The target is the ATP synthase epsilon chain from Planctomycetota.

Target sequence: MRVERAARFPLRFAPQSCGKGRVTKANTMSFTCAIVTPSDAILDTPASYASFEAWDGQQGVASGASAFLTKLGTGVVTVQTDGGASRVFVLDGGFAQMDGSRLTLLTEKAMEASGIDITAAERELADANAKVLGSGDRATTLDERAAIERAQRLARAKIMAAQAARK

Starting minibinder sequence: SEERRERERIIEEIIELLARMLRKIIKKIKDSNDDKDRMKYLSLLLMVLILLFEVFGIAAEEEAEEDDD

A model of the two together, with the target as the first chain:
């Protein structure tokens, strides 16, 4: 049952730069960080650090992290690439899986901060806030409340990410 | 044990999310007319399937282990 079919595409495929020629322990290793939607892999790059919003709070991943699996909430994802760039995304749900060398964030909906229109995001927040105020005096289902709260969180995350990108 | 039940619920939710993503990717493969896009979606499908099998493996380990933390 140890059938290993090393997937060549686009997952963990390692042509071997396996020569760890350094005499010291490798303490500055990178991992691959990927952000994947049903439409596209919007990120797939070597990274030194990634931060994301798990369902139970913000978490960070550095090279050498143990394997893990967790559910994502709605929030900002920051990835520090090996090329020195810091890339910021907003993810709306999903999950994160780390296999020791590759962190994969799978989500149904993601966007990069550089493409976010902060004015539109502020309107989204205002619209969501208005739904809370208007709906609060009517019978609102738990599903409707959850959807409104998710929209608020998403809009706030977009504003935060866009502000970080505009500096 | 309540902690284990919470982890089991989270794992179930992740499996459901992966299943939804698989269905969406499969639909995109079926609807695709471009070989380049189809290859992209097939790559995504494979990635999600591998992750789904890894999640099933974790679920099986959680069920088999009765260790206290």
């Amino acid at each position: 049952m140890r059938v290993e079919r090393a997937a060549r595409f686009p997952l963990r495929f390692a042509p071997q730069s396996c020569g760890k020629g350094r005499v010291t322990k490798a303490n500055t290793m990178s991992f691959t960080c990927a952000i994947v939607t049903p439409s596209d892999a919007i990120l797939d790059t070597p990274a030194s650090y990634a931060s994301f919003e798990a369902w139970d709070g913000q978490q960070g991943v550095a090279s050498g992290a143990s394997a893990f699996l967790t559910k994502l909430g709605t929030g900002v994802v920051t990835v520090q690439t090996d090329g020195g760039a810091s890339r910021v995304f907003v993810l709306d749900g999903g999950f994160a899986q780390m296999d020791g060398s590759r962190l994969t964030l799978l989500t149904e909906k993601a966007m990069e901060a550089s493409g976010i229109d902060i004015t539109a995001a502020e309107r989204e927040l205002a619209d969501a806030n208005a739904k809370v105020l208007g709906s609060g005096d009517r019978a609102t289902t738990l599903d409707e409340r959850a959807a409104i709260e998710r929209a608020q969180r998403l809009a706030r995350a977009k504003i935060m990410a866009a502000q970080a990108a505009r500096k | 044990s309540e902690e284990r039940r919470e982890r089991e619920r989270i794992i179930e939710e992740i499996i459901e999310l992966l299943a939804r993503m698989l269905r969406k990717i499969i639909k995109k493969i079926k609807d695709s007319n471009d070989d380049k896009d189809r290859m992209k979606y097939l790559s995504l499908l494979l990635m999600v399937l591998i992750l789904l099998f890894e999640v099933f493996g974790i679920a099986a380990e959680e069920e088999a282990e009765e260790d206290d933390d």

All complexes described here are computer models, so every binding outcome is a prediction, not a measurement.

## Variant 1: positions 25 and 44

Mutating binder Ile25 to Leu and Leu44 to Phe is predicted to impair binding severely against the starting design, which remains the reference. The original residues rest against target Pro38 and Asp40, respectively. The variant cannot be placed reliably on the target, so contacts cannot explain the loss.

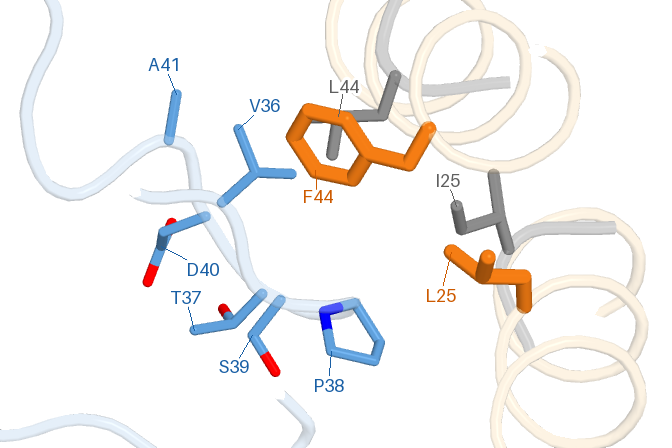
Ile25 to Leu and Leu44 to Phe near target Val36 through Ala41, with old side chains gray, new ones orange and target residues blue. Dashes in these pictures mark polar contacts in a single prediction; some don't hold up in repeat predictions, and the text doesn't count them.

## Variant 2: positions 51 and 57

The calculation favors binder Leu51 to Val with Gly57 to Asp, and the pair enters the reference. Valine keeps target Phe95 and Leu106 but gives up Gln97, while position 57 makes no consistent contact either way. A smaller hydrophobic group may fit better, or aspartate may steady the second helix relative to glycine; the effects are not separated.

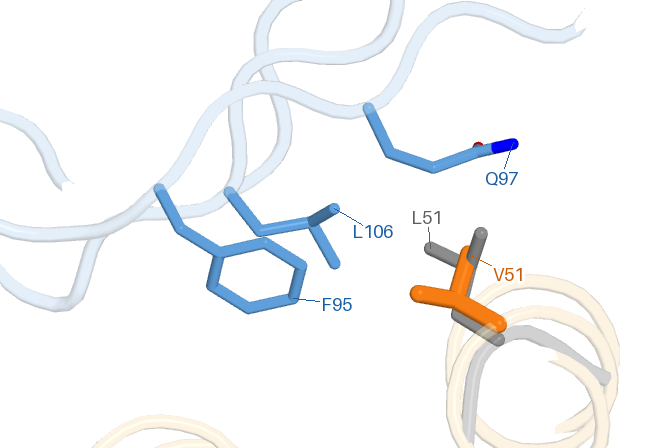
Leu51 to Val beside target Phe95, Gln97 and Leu106, with the old binder overlaid on the new pose.

## Variant 3: positions 20 and 44

Binder Arg20 to Ser with Leu44 to Ala is expected to hurt binding greatly, and is dropped. A salt bridge to target Glu108 becomes a hydrogen bond. Leucine lies along target Ser39, Asp40 and Ala41, whereas alanine only grazes Val36 through Pro38, and binder Lys40 loses its hydrogen bond to the target's Ser39 backbone. Lost charge pairing and lost bulk could both matter.

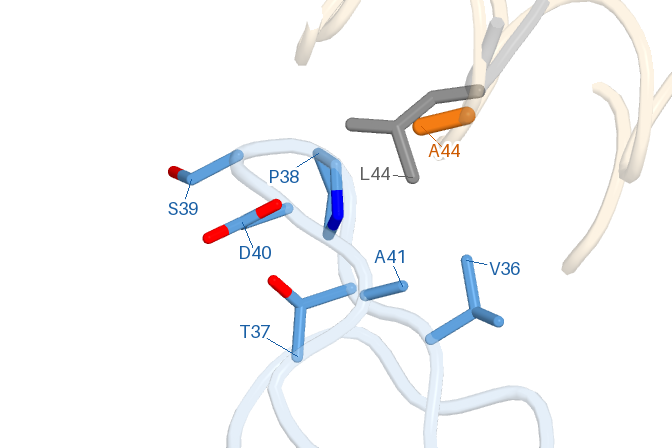
Leu44 to Ala beside target Val36 through Ala41.

## Variant 4: positions 10 and 17

Together, binder Ile10 to Leu and Leu17 to Phe are predicted to strengthen binding, and both join the reference. Position 10 goes from brushing target Lys71 to lying against Phe95. Phe17 retains target Gly94, Phe95 and Glu108 and adds Leu106 and Thr107, suggesting that a broad ring covers this surface more fully.

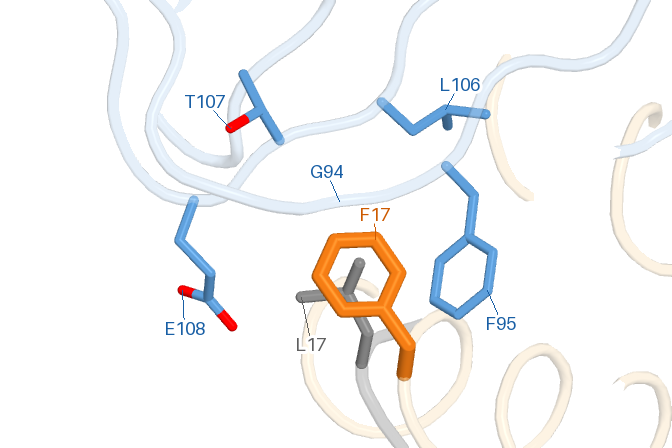
Leu17 to Phe among target Gly94, Phe95, Leu106, Thr107 and Glu108.

## Variant 5: positions 18 and 21

Binder Leu18 to Asp plus Met21 to Phe is disfavored by the calculation, leaving the reference unchanged. Phe21 keeps methionine's partners and also reaches target Thr107 and Glu108, but Asp18 nearly loses target Leu106. A charge beside that hydrophobic residue may be costly, or the rigid ring may fit less well than flexible methionine.

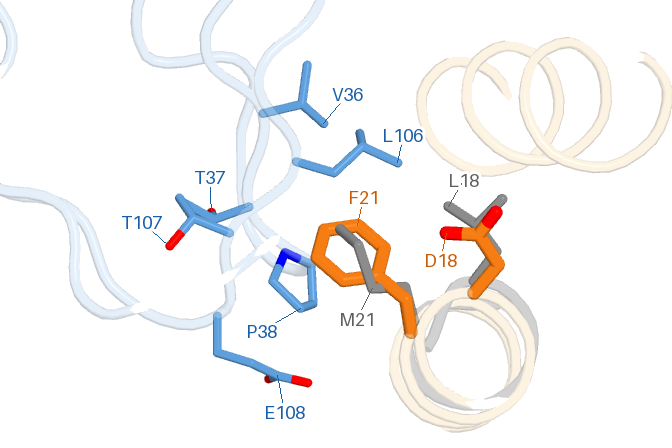
Met21 to Phe and Leu18 to Asp near target Val36 through Pro38 and Leu106 through Glu108.

## Variant 6: positions 40 and 44

Changing binder Lys40 to Tyr and Leu44 to Arg is predicted to weaken binding sharply, so neither is kept. Position 40 moves its hydrogen bond from the target backbone at Ser39 to Ala41, and Arg44 bonds to the backbone of Thr37, Pro38 and Ser39. However, binder Lys28, Tyr41 and Met47 lose contacts with this segment. The new bonds apparently do not make up for the disturbed packing.

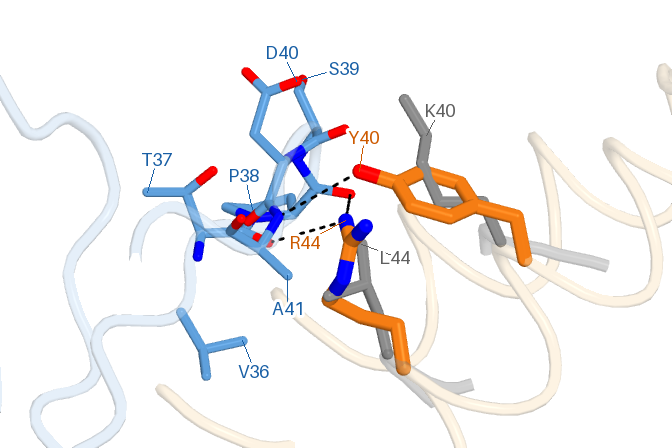
Leu44 to Arg and Lys40 to Tyr beside target Val36 through Ala41.

## Variant 7: positions 17 and 54

Binder Phe17 to Leu with Glu54 to Asp is expected to hurt binding and is not retained. Leu17 no longer reaches target Leu106 or Thr107. Glu54 hydrogen-bonds to target Gln97 while sitting near the like charge of Asp99; the shorter aspartate loses that bond and hardly reaches Gln97.

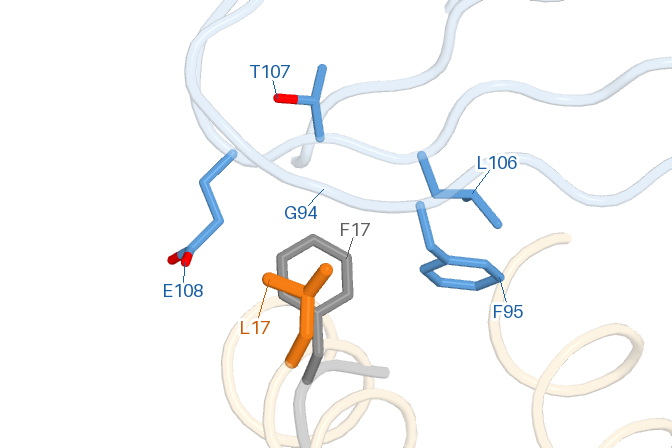
Phe17 to Leu among target Gly94, Phe95 and Leu106 through Glu108.

## Variant 8: position 17

On its own, binder Phe17 to Leu is predicted to impair binding, so phenylalanine stays. Contact with target Leu106 and Thr107 disappears again, and binder Met21 picking up Thr107 evidently does not compensate. This isolates the ring's value and shows that the previous loss need not involve Asp54.

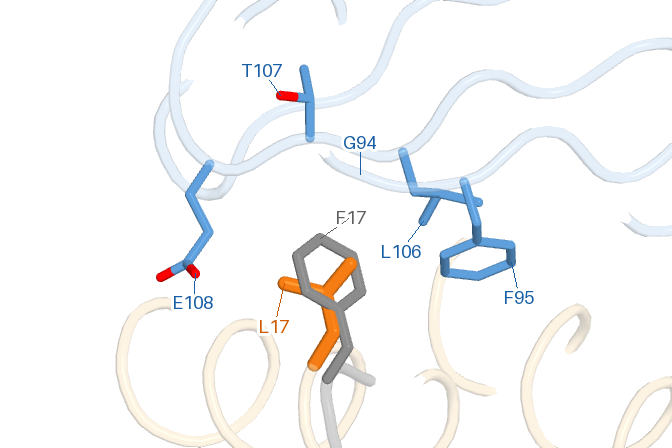
Phe17 to Leu alone, with target Gly94, Phe95 and Leu106 through Glu108.

## Variant 9: position 14

Binder Ile14 to Ala is predicted to improve binding and becomes part of the reference. Alanine still meets target Leu69 and Phe95. Binder Val48 gains target Leu106, binder Val55 gains target Leu69, and binder Glu54 trades its hydrogen bond with target Gln97 for packing. Removing bulk plausibly lets the second helix settle closer.

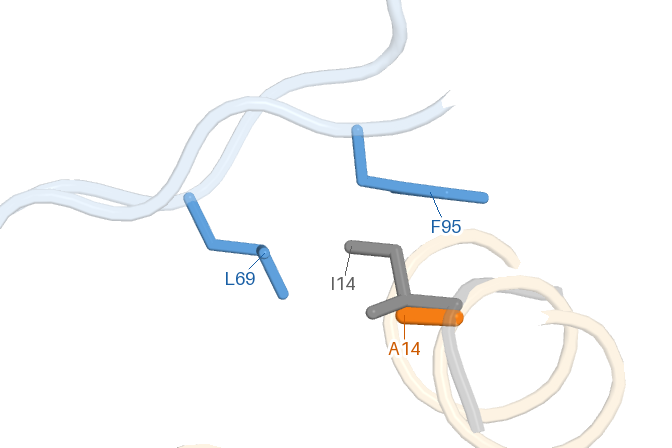
Ile14 to Ala beside target Leu69 and Phe95, with the old binder overlaid on the new pose.

## Variant 10: positions 28 and 44

Binder Lys28 to Ser with Leu44 to Ile leaves predicted binding about the same, and the reference stands. Position 28 lets go of target Pro38 and Ser39, Ile44 keeps only Asp40, and the pose shifts. The Lys28 contacts seem dispensable here, and isoleucine may preserve enough of leucine's size and hydrophobic character.

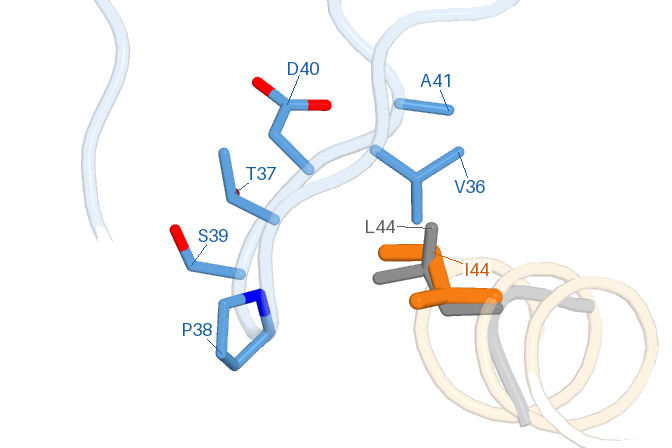
Leu44 to Ile beside target Val36 through Ala41.

## Variant 11: positions 58 and 68

The calculation is essentially indifferent to binder Ile58 to Leu with Asp68 to Ala, and neither is adopted. Leu58 makes fuller contact with target Leu69 than isoleucine does. Binder position 68 stays out of the interface.

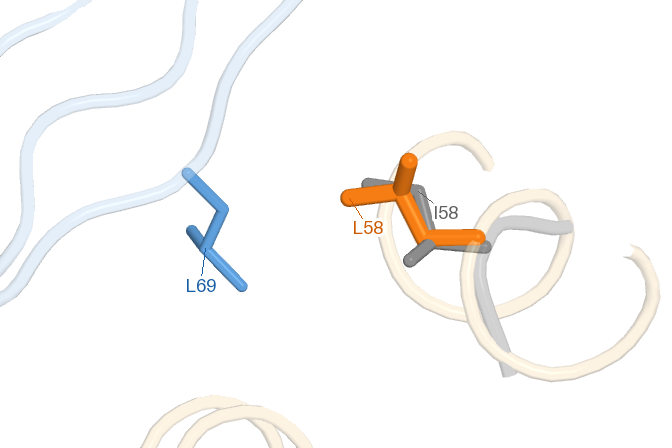
Ile58 to Leu beside target Leu69.

## Variant 12: position 58

Binder Ile58 to Leu alone has no clear effect on predicted binding and is set aside. The fuller contact with target Leu69 recurs, so the position 68 mutation is unlikely to have masked a benefit.

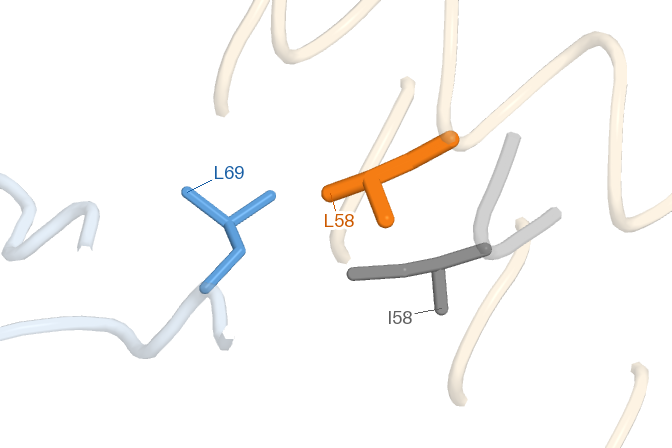
Ile58 to Leu alone, with target Leu69.

## Variant 13: position 7

Mutating binder Arg7 to Ala is expected neither to help nor to hurt, and the reference keeps arginine. Neither side chain engages the target consistently. Binder Ala14 loses its contact with target Leu69 without evident cost.

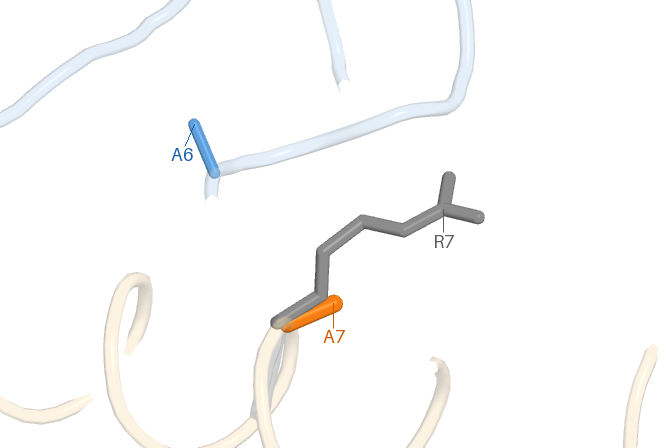
Arg7 to Ala near target Ala6, with the old binder overlaid on the new pose.

## Variant 14: positions 14 and 44

Binder Ala14 to Tyr with Leu44 to Asn is predicted to weaken binding and is discarded. Tyr14 adds target Leu106 and a hydrogen bond to Gln97, while Asn44 bonds to the target backbone at Thr37, Pro38, Asp40 and Ala41. Meanwhile, binder Leu18 and Val48 lose target Leu106, and binder Lys40 loses its backbone bond. Crowding at 14 would fit the earlier preference for alanine, but polarity at 44 could also contribute.

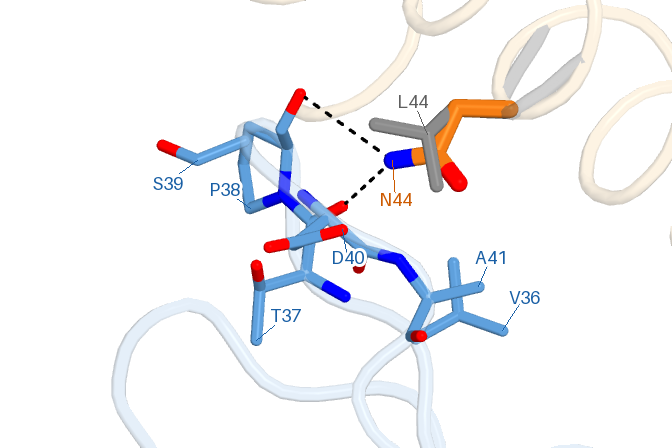
Leu44 to Asn beside target Val36 through Ala41, with the old binder overlaid on the new pose.

## Variant 15: positions 13 and 25

The calculation strongly disfavors binder Glu13 to Arg with Ile25 to Arg, and the reference holds. Glu13 forms a salt bridge with target Lys71, and Ile25 rests against target Pro38. No dependable complex emerges for the variant, so repulsion from Lys71 and lost hydrophobic packing are only possible explanations.

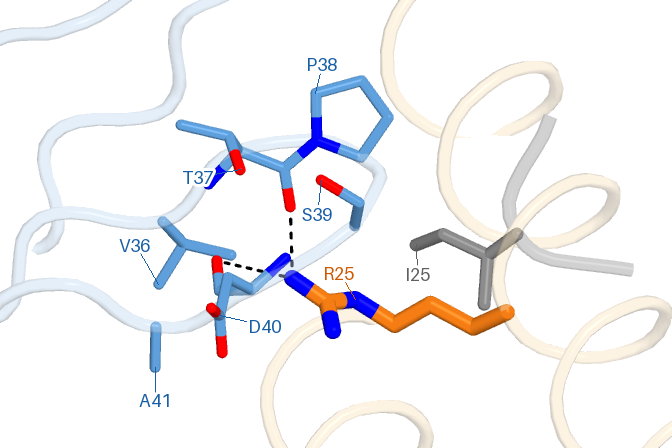
Ile25 to Arg near target Val36 through Ala41.

## Variant 16: position 65

Predicted binding hardly changes with binder Glu65 to Ala, which is not carried forward. Neither residue makes lasting contact with the target, consistent with the neutral result.

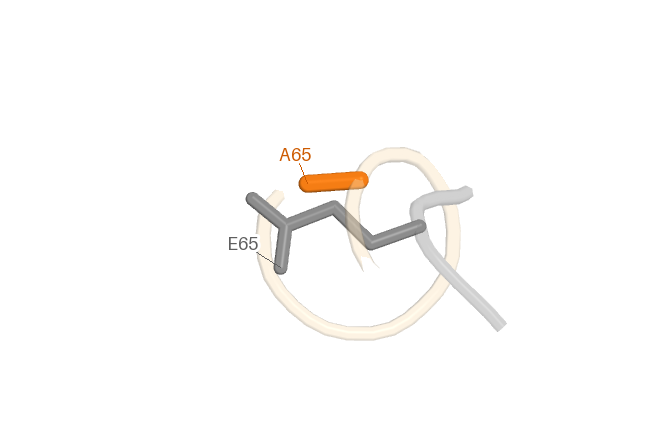
Glu65 to Ala, with no target residue close enough to draw.

## What the predictions favor

The best design is variant 9, which carries Ile10 to Leu, Ile14 to Ala, Leu17 to Phe, Leu51 to Val and Gly57 to Asp. It is predicted to bind far better than the start, and its interface is modeled with confidence.

Final sequence: SEERRERERLIEEAIEFLARMLRKIIKKIKDSNDDKDRMKYLSLLLMVLIVLFEVFDIAAEEEAEEDDD

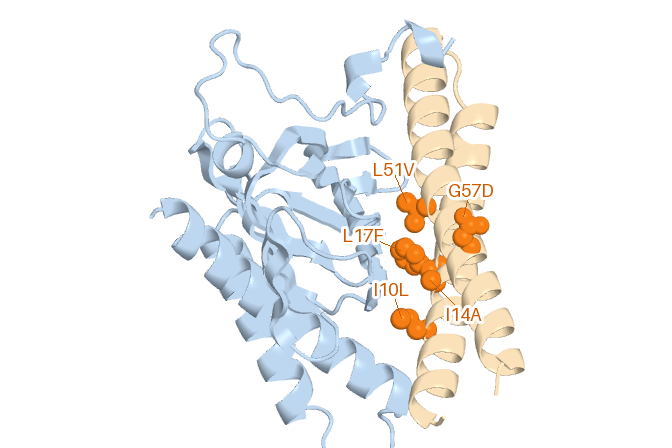
The final complex, with the target pale blue, the binder pale orange and side chains that differ from the start as orange spheres.

The predictions favor a well-fitted hydrophobic face over target Leu69, Phe95 and Leu106. The clearest preferences, each tested alone, are for an aromatic ring at binder position 17 and a small side chain at 14. Binder Leu10, Leu18, Val48, Val51 and Val55 complete this face, though their individual contributions are unresolved.

Along target Val36 through Ala41, the favored designs keep binder Met21, Ile25, Lys40 and a medium aliphatic residue at 44, where isoleucine appears tolerated. Variants with Phe, Ala, Arg or Asn at 44, or with Ile25 replaced, are all disfavored, although each carries another mutation. Complementary charges also seem worth keeping: binder Glu13 opposite target Lys71, and binder Arg20 and Lys24 near target Glu108.

The calculations argue against crowding position 14, putting a charge at 18, or trading hydrophobic packing for extra hydrogen bonds. The mutations tried at binder positions 7, 58, 65 and 68 offer no predicted gain.